Biochemist: The target is a general stress protein FMN-binding split barrel domain-containing protein, and the site poses a mixed problem. Strands offer a greasy surface of phenylalanine, methionine, valine and alanine, while the rim carries lysines, arginines and a tryptophan. A binder has to cover the first without ignoring the charge of the second. The sequences to keep in view are these.
Target: MHLKEKIATIIQGQRTGVLSTVRNDKPHSAFMMFFHEDFVLYVATDRNSKKITDIKKNSNVHVLLGREGKKLDEDYIEVEGIASIEEDQTLKNKFWTNSLKRWLLGAEDPNYVLIKINPDTIYYIDSAGTTEPEFLRL
Starting binder: SSSSEEEARKEEFIDLLSELLEIIDEYLQVDPDDEEEREMLYRELVAMKRRAKEALERVDYDSLPPRVKVFLRVALSFVKSLEEQRAQ

Structure prediction before any mutation:
């Protein structure tokens, strides 16, 4: 399978991953649900969240997405990218899910924003744990 | 035999962590208004956290792949935060 197809399979098949931002010169990591268009990743959040504050000060982010369940538990990607705040209502409607009601009133909530993550480099790490991961530079 | 047993214990732990991560994914996607399913998933998260921590005690932590260590730390933190919210 071609490298791009392997990366796309992980992005398409798995929503939960780890977003890391820089806060006071240190990494802060949390589980997030990821949405996507092609290789661009999105996270739905509240505009007042600490992640939004982090990104405004330092737009460099890291995403760890994918995990091994059974035999292929260790296949995953690491994304190095630049985050920005995306407020396009069409995208917000597209990615809206009722699980977001835990913090937001609905897709029209003025506090609802997307963190848009434009990848610079995507590393693919397979279950064999190779020392030289394949990567896609964008 | 000792090496074989150690590898089996690591595989068991990794399987438990994978199960925990699957339940976390389900919990994050569940409709918060489905209280019955949320409560069931929460109870599964707490139980699986306990089992994973017990299995971890029988594993050489330093021998685990770095990505497994990252997923473990973040998963335990996630469940702990839910437990703290429920204690309110």
């Amino acid at each position: 399978m071609h490298l791009k197809e392997k990366i796309a399979t992980i992005i398409q098949g798995q929503r939960t991953g780890v977003l890391s931002t820089v806060r006071n010169d240190k990494p802060h990591s949390a589980f997030m649900m990821f949405f996507h268009e092609d290789f661009v990743l999105y996270v739905a959040t509240d505009r007042n969240s600490k992640k939004i504050t982090d990104i405004k000060k330092n737009s460099n982010v890291h995403v760890l997405l994918g995990r091994e369940g059974k035999k292929l538990d260790e296949d995953y990607i690491e994304v190095e990218g630049i985050a920005s705040i995306e407020e396009d209502q069409t995208l917000k409607n597209k990615f809206w899910t009722n699980s977001l009601k835990r913090w937001l009133l609905g897709a029209e909530d003025p506090n609802y924003v997307l963190i848009k993550i434009n990848p610079d480099t995507i590393y693919y790490i397979d279950s064999a744990g190779t020392t030289e991961p394949e990567f896609l530079r964008l | 035999s000792s090496s074989s047993e150690e590898e089996a214990r690591k595989e068991e732990f990794i399987d438990l962590l994978s199960e925990l991560l699957e339940i976390i994914d389900e919990y994050l996607q569940v409709d918060p208004d489905d209280e019955e399913e949320r409560e069931m998933l929460y109870r599964e998260l707490v139980a699986m956290k306990r089992r994973a921590k017990e299995a971890l005690e029988r594993v050489d932590y330093d021998s685990l792949p770095p990505r497994v260590k990252v997923f473990l730390r973040v998963a335990l933190s996630f469940v702990k935060s839910l437990e703290e919210q429920r204690a309110q």

Structural biologist: Bear in mind that structures and binding effects alike are computed here; nothing has been measured. The binder is a small helical protein. Its helices 1 and 3 cover the strands, and the loop after helix 1 reaches the basic rim. The starting binder is our first reference, and a variant replaces it only if it is predicted to bind better.

Biochemist: What does combining Glu6 to Ile, Ser18 to Val and Arg38 to Asp do to the binder's predicted affinity?

Structural biologist: The prediction is that it rises, so all three mutations carry forward. On helix 1, Ser18 hydrogen-bonds to the backbone of the target's Glu68 and Gly69; Val18 gives that up and packs against Lys70 instead. On helix 2, Arg38 has no steady contact, whereas Asp38 forms a salt bridge with the target's Arg102. Swapping a like charge for an opposite one plausibly helps, but the three mutations came together, and Ile6 touches nothing steadily.

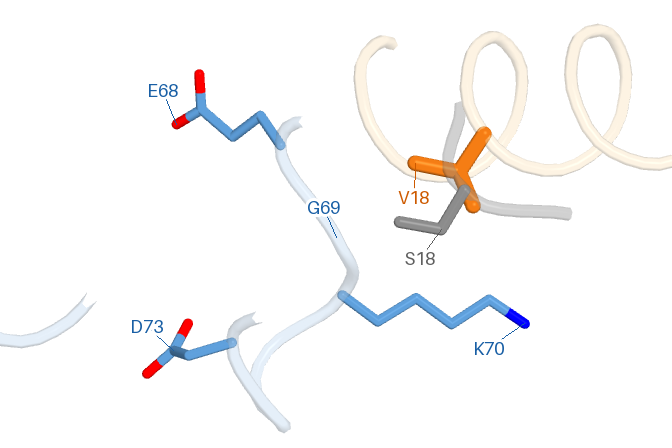
Close-up of Ser18 to Val, with the old side chain in gray, the new one in orange and the target's Glu68, Gly69, Lys70 and Asp73 in blue. The close-ups each come from a single predicted structure, whose polar contacts are dashed; the text goes by what most predictions agree on, which may be fewer bonds.

Biochemist: Could you say whether Ile14 to Leu with Met40 to Arg is a favourable change for binding the target?

Structural biologist: Neutral, by prediction, so the reference stays as it is. Position 14 is on helix 1 and position 40 on helix 2, and neither has a steady target contact before or after. With no contact altered, a flat result is unsurprising.

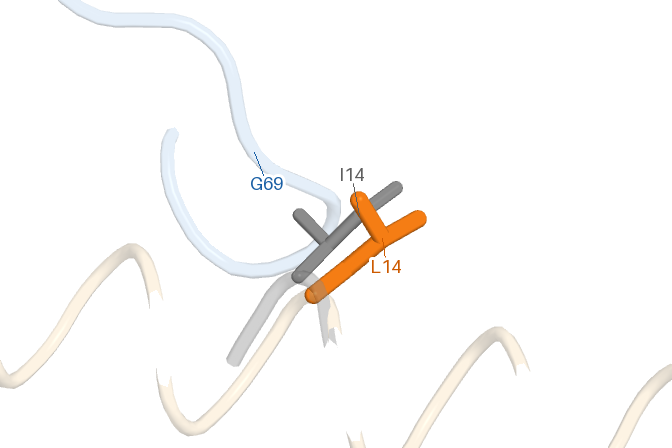
Close-up of Ile14 to Leu, with the target's Gly69.

Biochemist: Will Val74 to Ala plus Ser77 to Asp let the binder engage the target more strongly?

Structural biologist: Yes, more strongly, according to the model, and both mutations join the reference. Val74, on helix 3, packs on the target's Val18, Ser29 and Phe31. Ala74 keeps Val18 and Phe31 but loses Ser29. Nearby, the binder's Val18 picks up Lys71 and its Val70 reaches the target's Val18. Perhaps the smaller side chain lets the helix settle more closely. Asp77 makes no steady contact, though its share can't be ruled out.

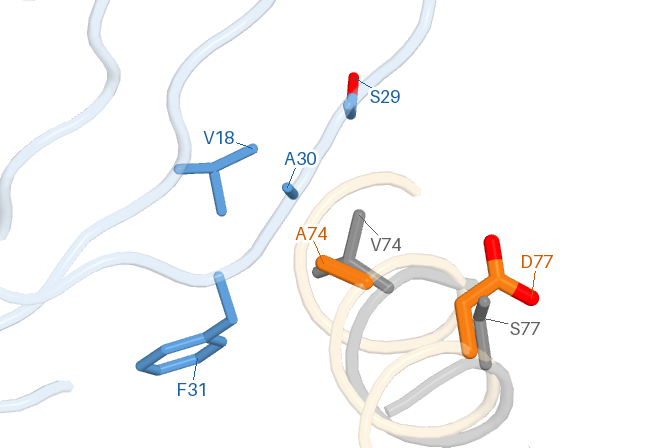
Close-up of Val74 to Ala and Ser77 to Asp, with the target's Val18, Ser29, Ala30 and Phe31.

Biochemist: What does Pro32 to Glu do to the binder's predicted affinity?

Structural biologist: It lowers it by a large margin in the prediction, and proline stays. Pro32 sits in the loop after helix 1, against the target's Ser99, Lys101 and Arg102. Glu32 still packs on the two basic residues but leaves Ser99. Its neighbours suffer too: Val30 loses its backbone hydrogen bond to Arg102, and Asp31 loses its salt bridge with Lys101. An added negative charge looks sensible beside a lysine and an arginine, yet here it seems to come at the expense of contacts the loop already makes.

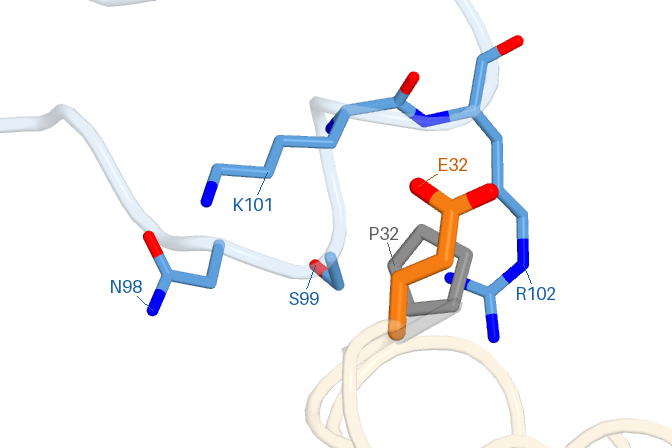
Close-up of Pro32 to Glu, with the target's Asn98, Ser99, Lys101 and Arg102.

Biochemist: Is Ser4 to Ala with Leu28 to Ile a favourable change for binding the target?

Structural biologist: Neither favourable nor harmful, the prediction says, so neither is adopted. Leu28, near the end of helix 1, packs on the target's Trp103, and its backbone hydrogen-bonds to Ser99. Ile28 keeps both and adds Met33, while the binder's Phe71 loses Leu72. Position 4 is free of steady contact throughout. Leucine and isoleucine are alike in size and greasiness, which fits the small effect.

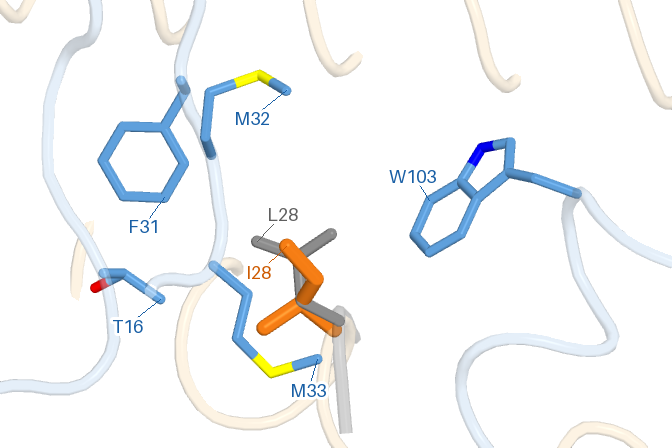
Close-up of Leu28 to Ile, with the target's Thr16, Phe31, Met32, Met33 and Trp103.

Biochemist: Will a larger side chain there, Leu28 to Phe, together with Ala75 to Gln, let the binder engage the target more strongly?

Structural biologist: No, less strongly, in the model's estimate; the reference keeps Leu28 and Ala75. That is despite added contact. Phe28 retains Trp103 and the backbone bond to Ser99, and gains Thr16, Phe31, Met32 and Met33. On helix 3, Ala75 only grazes Phe31, whereas Gln75 packs on it. Elsewhere, Leu17 lets go of Leu72. Fitting two larger side chains may cost more than their contacts return, but the pair can't be separated.

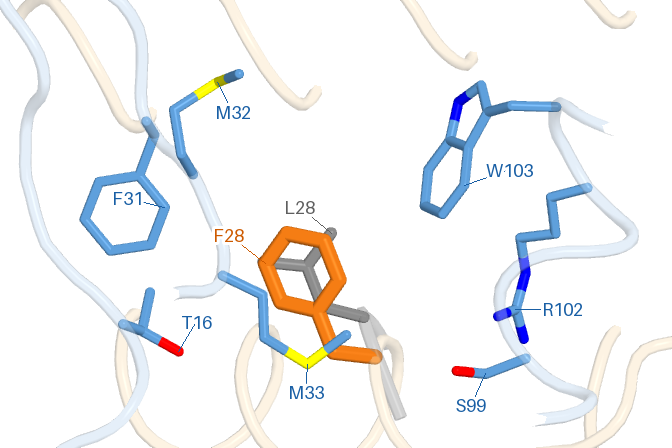
Close-up of Leu28 to Phe, with the target's Thr16, Phe31, Met32, Met33, Ser99, Arg102 and Trp103.

Biochemist: What does Glu26 to Gln do to predicted affinity?

Structural biologist: Nothing meaningful; affinity is expected to hold steady, and Glu26 remains. This helix 1 position has no steady target contact with either side chain, so losing its charge matters little. Small new contacts from Leu28 to Thr16 and from Val68 to Leu72 don't shift the result.

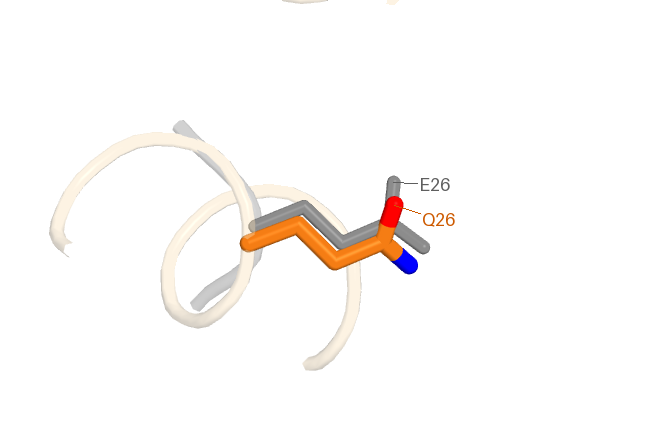
Close-up of Glu26 to Gln, with no target residue close enough to be drawn.

Biochemist: Could you say whether Asp25 to Trp is favourable for binding?

Structural biologist: Unfavourable, by prediction, so aspartate is kept. Asp25, on helix 1, both hydrogen-bonds to and packs on the target's Thr16. Trp25 packs on Thr16 and Arg15 but no longer makes the hydrogen bond. The likely reason is that broad aromatic contact doesn't make up for that polar one.

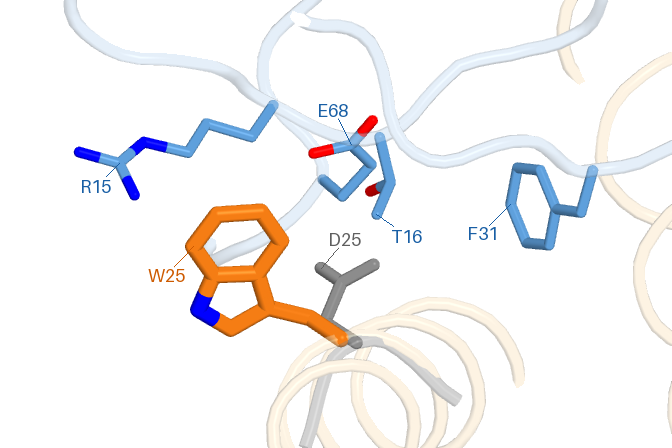
Close-up of Asp25 to Trp, with the target's Arg15, Thr16, Phe31 and Glu68.

Biochemist: Will Leu21 to Ile let the binder engage the target more strongly?

Structural biologist: Yes, the model expects stronger binding, and Ile21 enters the reference. Leu21, on helix 1, packs on the target's Phe31 and Leu72; Ile21 keeps only Phe31. In exchange, helix 3 gains, with Ala74 packing on Ala30 and Ala75 on Phe31. The change in side-chain shape may let the two helices share the greasy surface better.

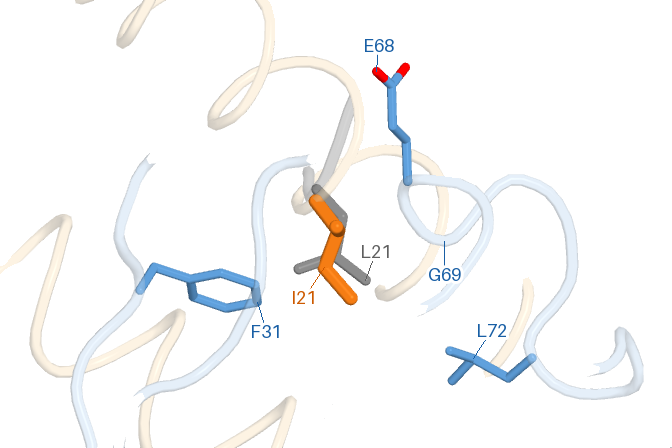
Close-up of Leu21 to Ile, with the target's Phe31, Glu68, Gly69 and Leu72.

Biochemist: What do Leu17 to Ser and Arg67 to Lys, made together, do to the binder's predicted affinity?

Structural biologist: They lower it greatly in the prediction, and both are dropped. Leu17, on helix 1, packs on the target's Leu72; Ser17 has no steady contact. At the start of helix 3, the binder's Arg67 packs on Leu64 and Tyr76 and hydrogen-bonds to the backbone of Leu72. Lys67 keeps only Tyr76. Both carry a positive charge, so charge alone evidently doesn't preserve arginine's contacts. The variant doesn't say which mutation costs more.

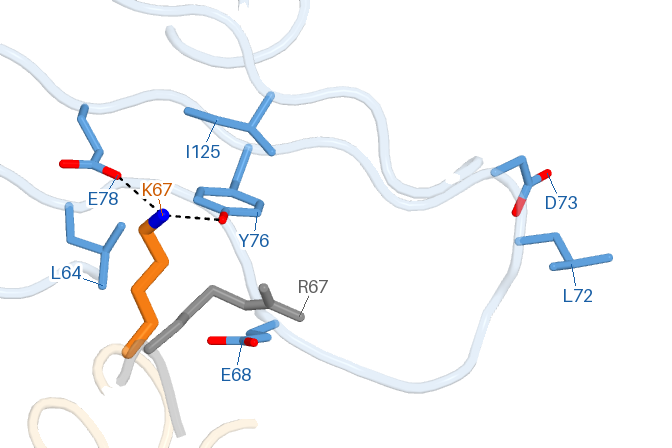
Close-up of Arg67 to Lys, with the target's Leu64, Glu68, Leu72, Asp73, Tyr76, Glu78 and Ile125.

Biochemist: Is the trio Asp25 to Glu, Val30 to Asn and Pro32 to Ser favourable for binding the target?

Structural biologist: No, it is predicted to be unfavourable, and the reference stands. Glu25 still packs on Thr16 but loses the hydrogen bond, even though it keeps the acid group. Asn30 gives up the backbone bond to Arg102, Ser32 has no steady contact, and Asp31 loses its salt bridge with Lys101. Gln29 does gain a hydrogen bond to Thr16. The longer acid may simply fit less well, but the loop mutations could equally be to blame.

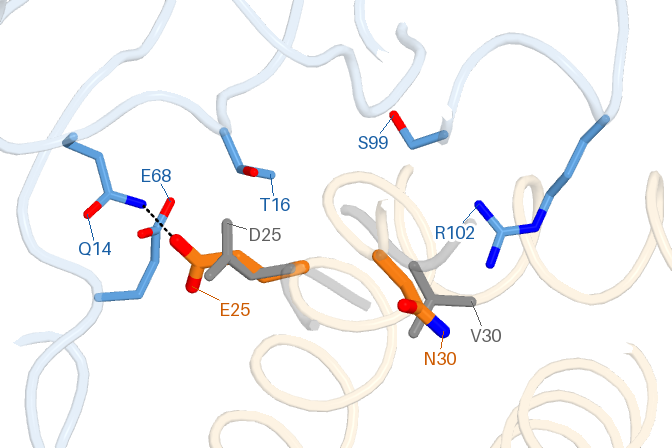
Close-up of Asp25 to Glu and Val30 to Asn, with the target's Gln14, Thr16, Glu68, Ser99 and Arg102.

Biochemist: Will Leu17 to Tyr with Phe78 to Met let the binder engage the target more strongly?

Structural biologist: About as strongly, the model suggests, so neither is carried forward. Tyr17 loses Leu72, as do the binder's Val18 and Phe71. On helix 3, Phe78 only brushes Phe31, while Met78 packs on it. Asp25 also gains a salt bridge with the target's Arg15. Gains and losses may cancel; at least, losing Leu17's contact isn't always costly.

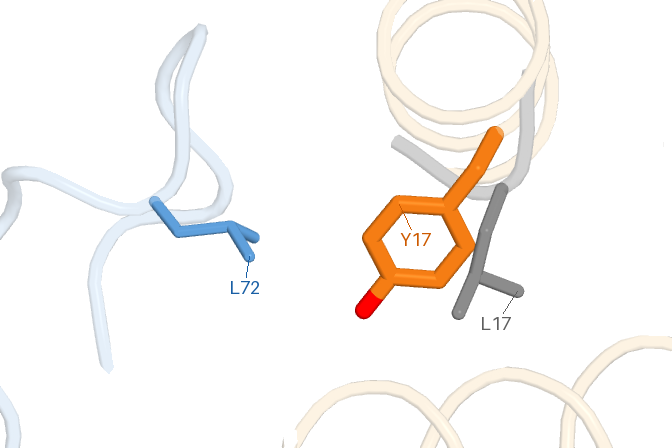
Close-up of Leu17 to Tyr, with the target's Leu72.

Biochemist: What does Val70 to Ala do to predicted affinity?

Structural biologist: It lowers it, by the model's reckoning, so valine stays. Val70 is on helix 3 and packs on the target's Leu64; Ala70 scarcely reaches it. The smaller side chain probably leaves greasy surface less well covered. The binder's Arg86 also moves away from the like-charged Arg102, yet that relief doesn't rescue the variant.

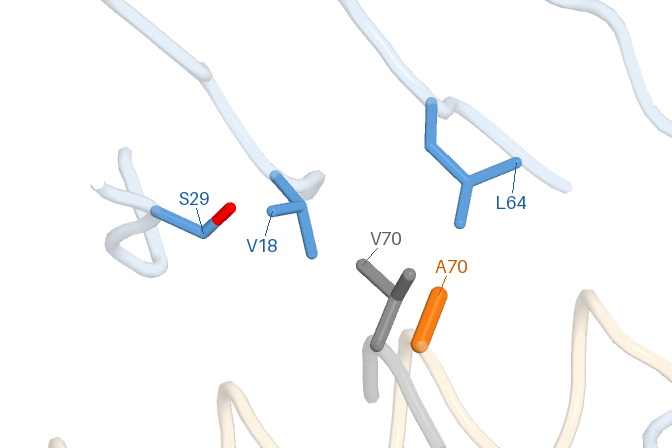
Close-up of Val70 to Ala, with the target's Val18, Ser29 and Leu64.

Biochemist: Is Asp25 to Pro a favourable change for binding?

Structural biologist: Unfavourable, and by a large margin in the prediction; Asp25 is retained. Pro25 hardly meets Thr16 and can't replace the side-chain hydrogen bond. Contacts from Leu17 to Leu72, Pro32 to Arg102 and Val70 to Leu64 go as well, while Ile21 gains Glu68. Losing the polar group is one likely cause.

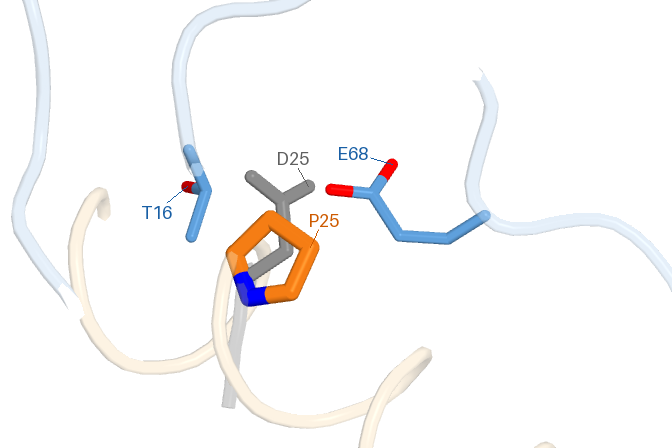
Close-up of Asp25 to Pro, with the target's Thr16 and Glu68.

Biochemist: Will Asp25 to Ala, Val70 to Ile and Gln85 to Ala together let the binder engage the target more strongly?

Structural biologist: No, much less strongly, the model predicts, and none is kept. Ala25 skims Thr16 and Glu68 without the hydrogen bond. Ile70 moves from Leu64 to the target's Val18. Position 85, farther along helix 3, makes only fleeting contact either way. The missing hydrogen bond is the likeliest culprit, though the variant doesn't isolate it.

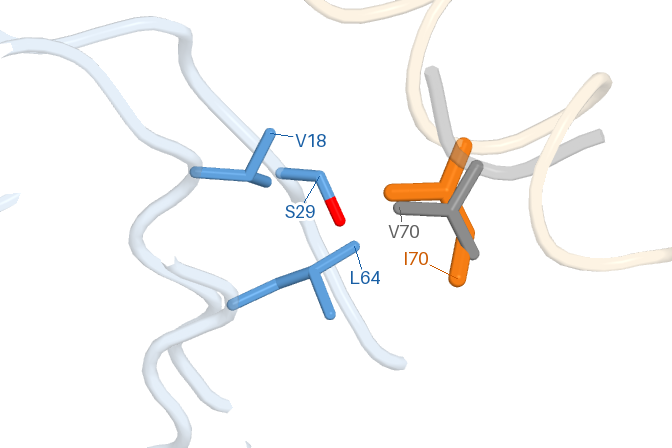
Close-up of Val70 to Ile, with the target's Val18, Ser29 and Leu64.

Biochemist: What does pairing Tyr27 to Phe with Leu28 to His do to the binder's predicted affinity?

Structural biologist: The predicted affinity falls, and the reference keeps Tyr27 and Leu28. Tyr27, on helix 1, packs on the target's Arg102 and hydrogen-bonds to it through both backbone and side chain. Phe27 has no hydroxyl, so only the side-chain bond disappears. His28 gains a hydrogen bond to Thr16 and packs on Phe31, Met32 and Met33, but leaves Trp103. The lost hydroxyl may matter, as may the polar ring among greasy residues; the pair leaves that open.

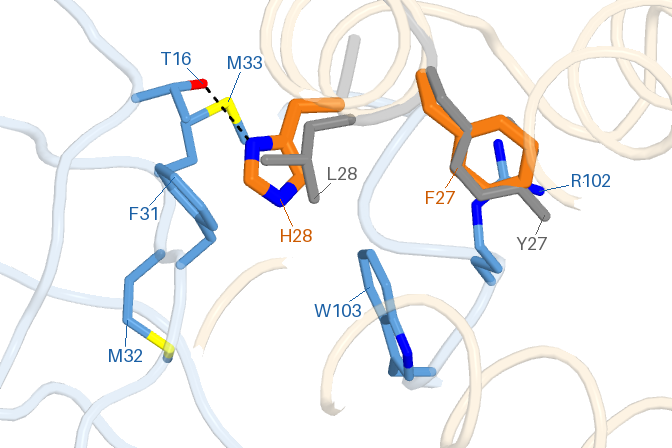
Close-up of Tyr27 to Phe and Leu28 to His, with the target's Thr16, Phe31, Met32, Met33, Arg102 and Trp103.

Biochemist: Is Leu17 to Ala with Ile24 to Met favourable for binding the target?

Structural biologist: Unfavourable, according to the prediction, so both are left out. Met24 packs on Phe31 just as Ile24 does from helix 1. Ala17 loses Leu72, and so does Phe71; the binder's Val18 leaves Lys70, and Ala74 leaves Ala30. New contacts from Leu28, Arg67 and Val68 don't compensate. Thinner greasy coverage is a reasonable explanation, without assigning it to either mutation.

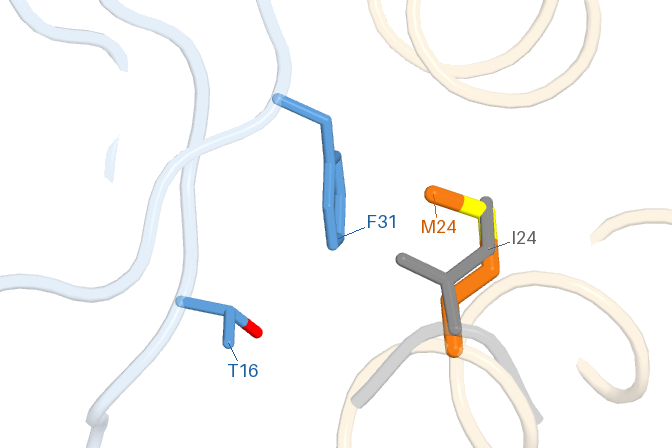
Close-up of Ile24 to Met, with the target's Thr16 and Phe31.

Biochemist: Will Ala75 to Gly let the binder engage the target more strongly?

Structural biologist: Yes, more strongly, the model predicts, and Gly75 becomes part of the reference. The contacts don't explain why. On helix 3, Ala75 packs on Phe31, whereas Gly75 barely meets it, and Val70 loses Leu64. Less bulk facing Phe31 might ease the fit, but that is only a guess.

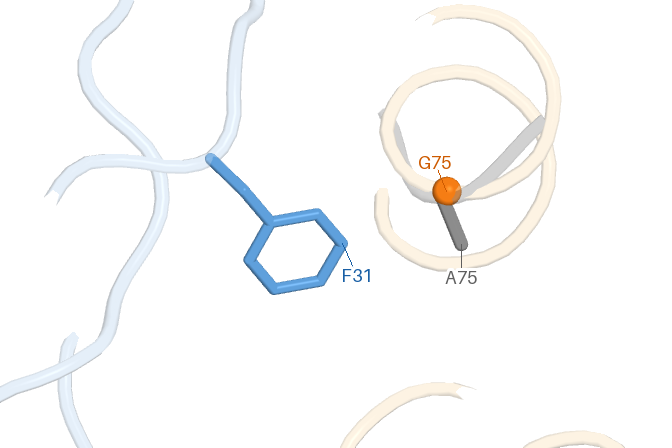
Close-up of Ala75 to Gly, with the target's Phe31.

Biochemist: Which design is best overall, then?

Structural biologist: The one with Gly75. It carries Glu6 to Ile, Ser18 to Val, Leu21 to Ile, Arg38 to Asp, Val74 to Ala, Ala75 to Gly and Ser77 to Asp, and is predicted to bind far better than the starting binder.
Best design: SSSSEIEARKEEFIDLLVELIEIIDEYLQVDPDDEEEDEMLYRELVAMKRRAKEALERVDYDSLPPRVKVFLRAGLDFVKSLEEQRAQ

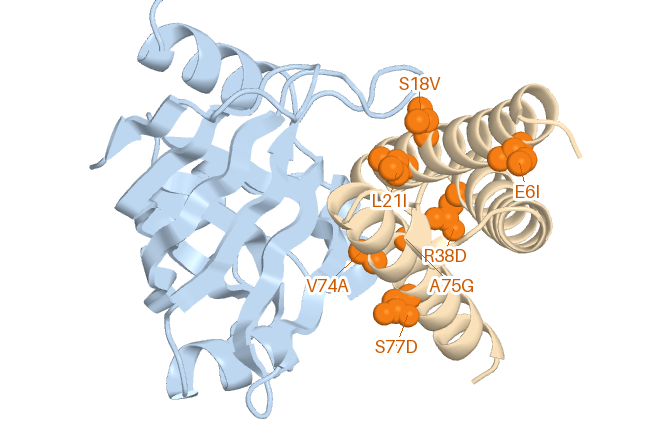
The whole final complex, with the target in pale blue, the binder in pale orange and the side chains that differ from the start as orange spheres.

Biochemist: What does this target want from a binder?

Structural biologist: The predictions favor a greasy helical face with small residues where helix 3 comes close, and well-placed polar groups at the edges. Around the target's Phe31, isoleucine at 21 and glycine at 75 are each supported on their own; alanine at 74 is supported only alongside Asp77. Val70 is worth keeping, since trimming it to alanine hurts. At 28, leucine or isoleucine serves; the larger or more polar choices did worse, though always with a partner mutation.

Asp25 is the clearest polar position. Every replacement fared worse, and tryptophan and proline did so alone. At the basic rim, keep Pro32 and the loop that presents Asp31 to Lys101. Tyr27 and Asp38 both engage Arg102, but neither was tested alone. The binder's Arg67 looks better than lysine, with the same reservation, and position 17 gives mixed signals.

What to avoid is adding bulk or charge just because a partner lies nearby. Phe28 and Trp25 gained contacts and Glu32 faced basic residues, yet all three variants were predicted to bind less well.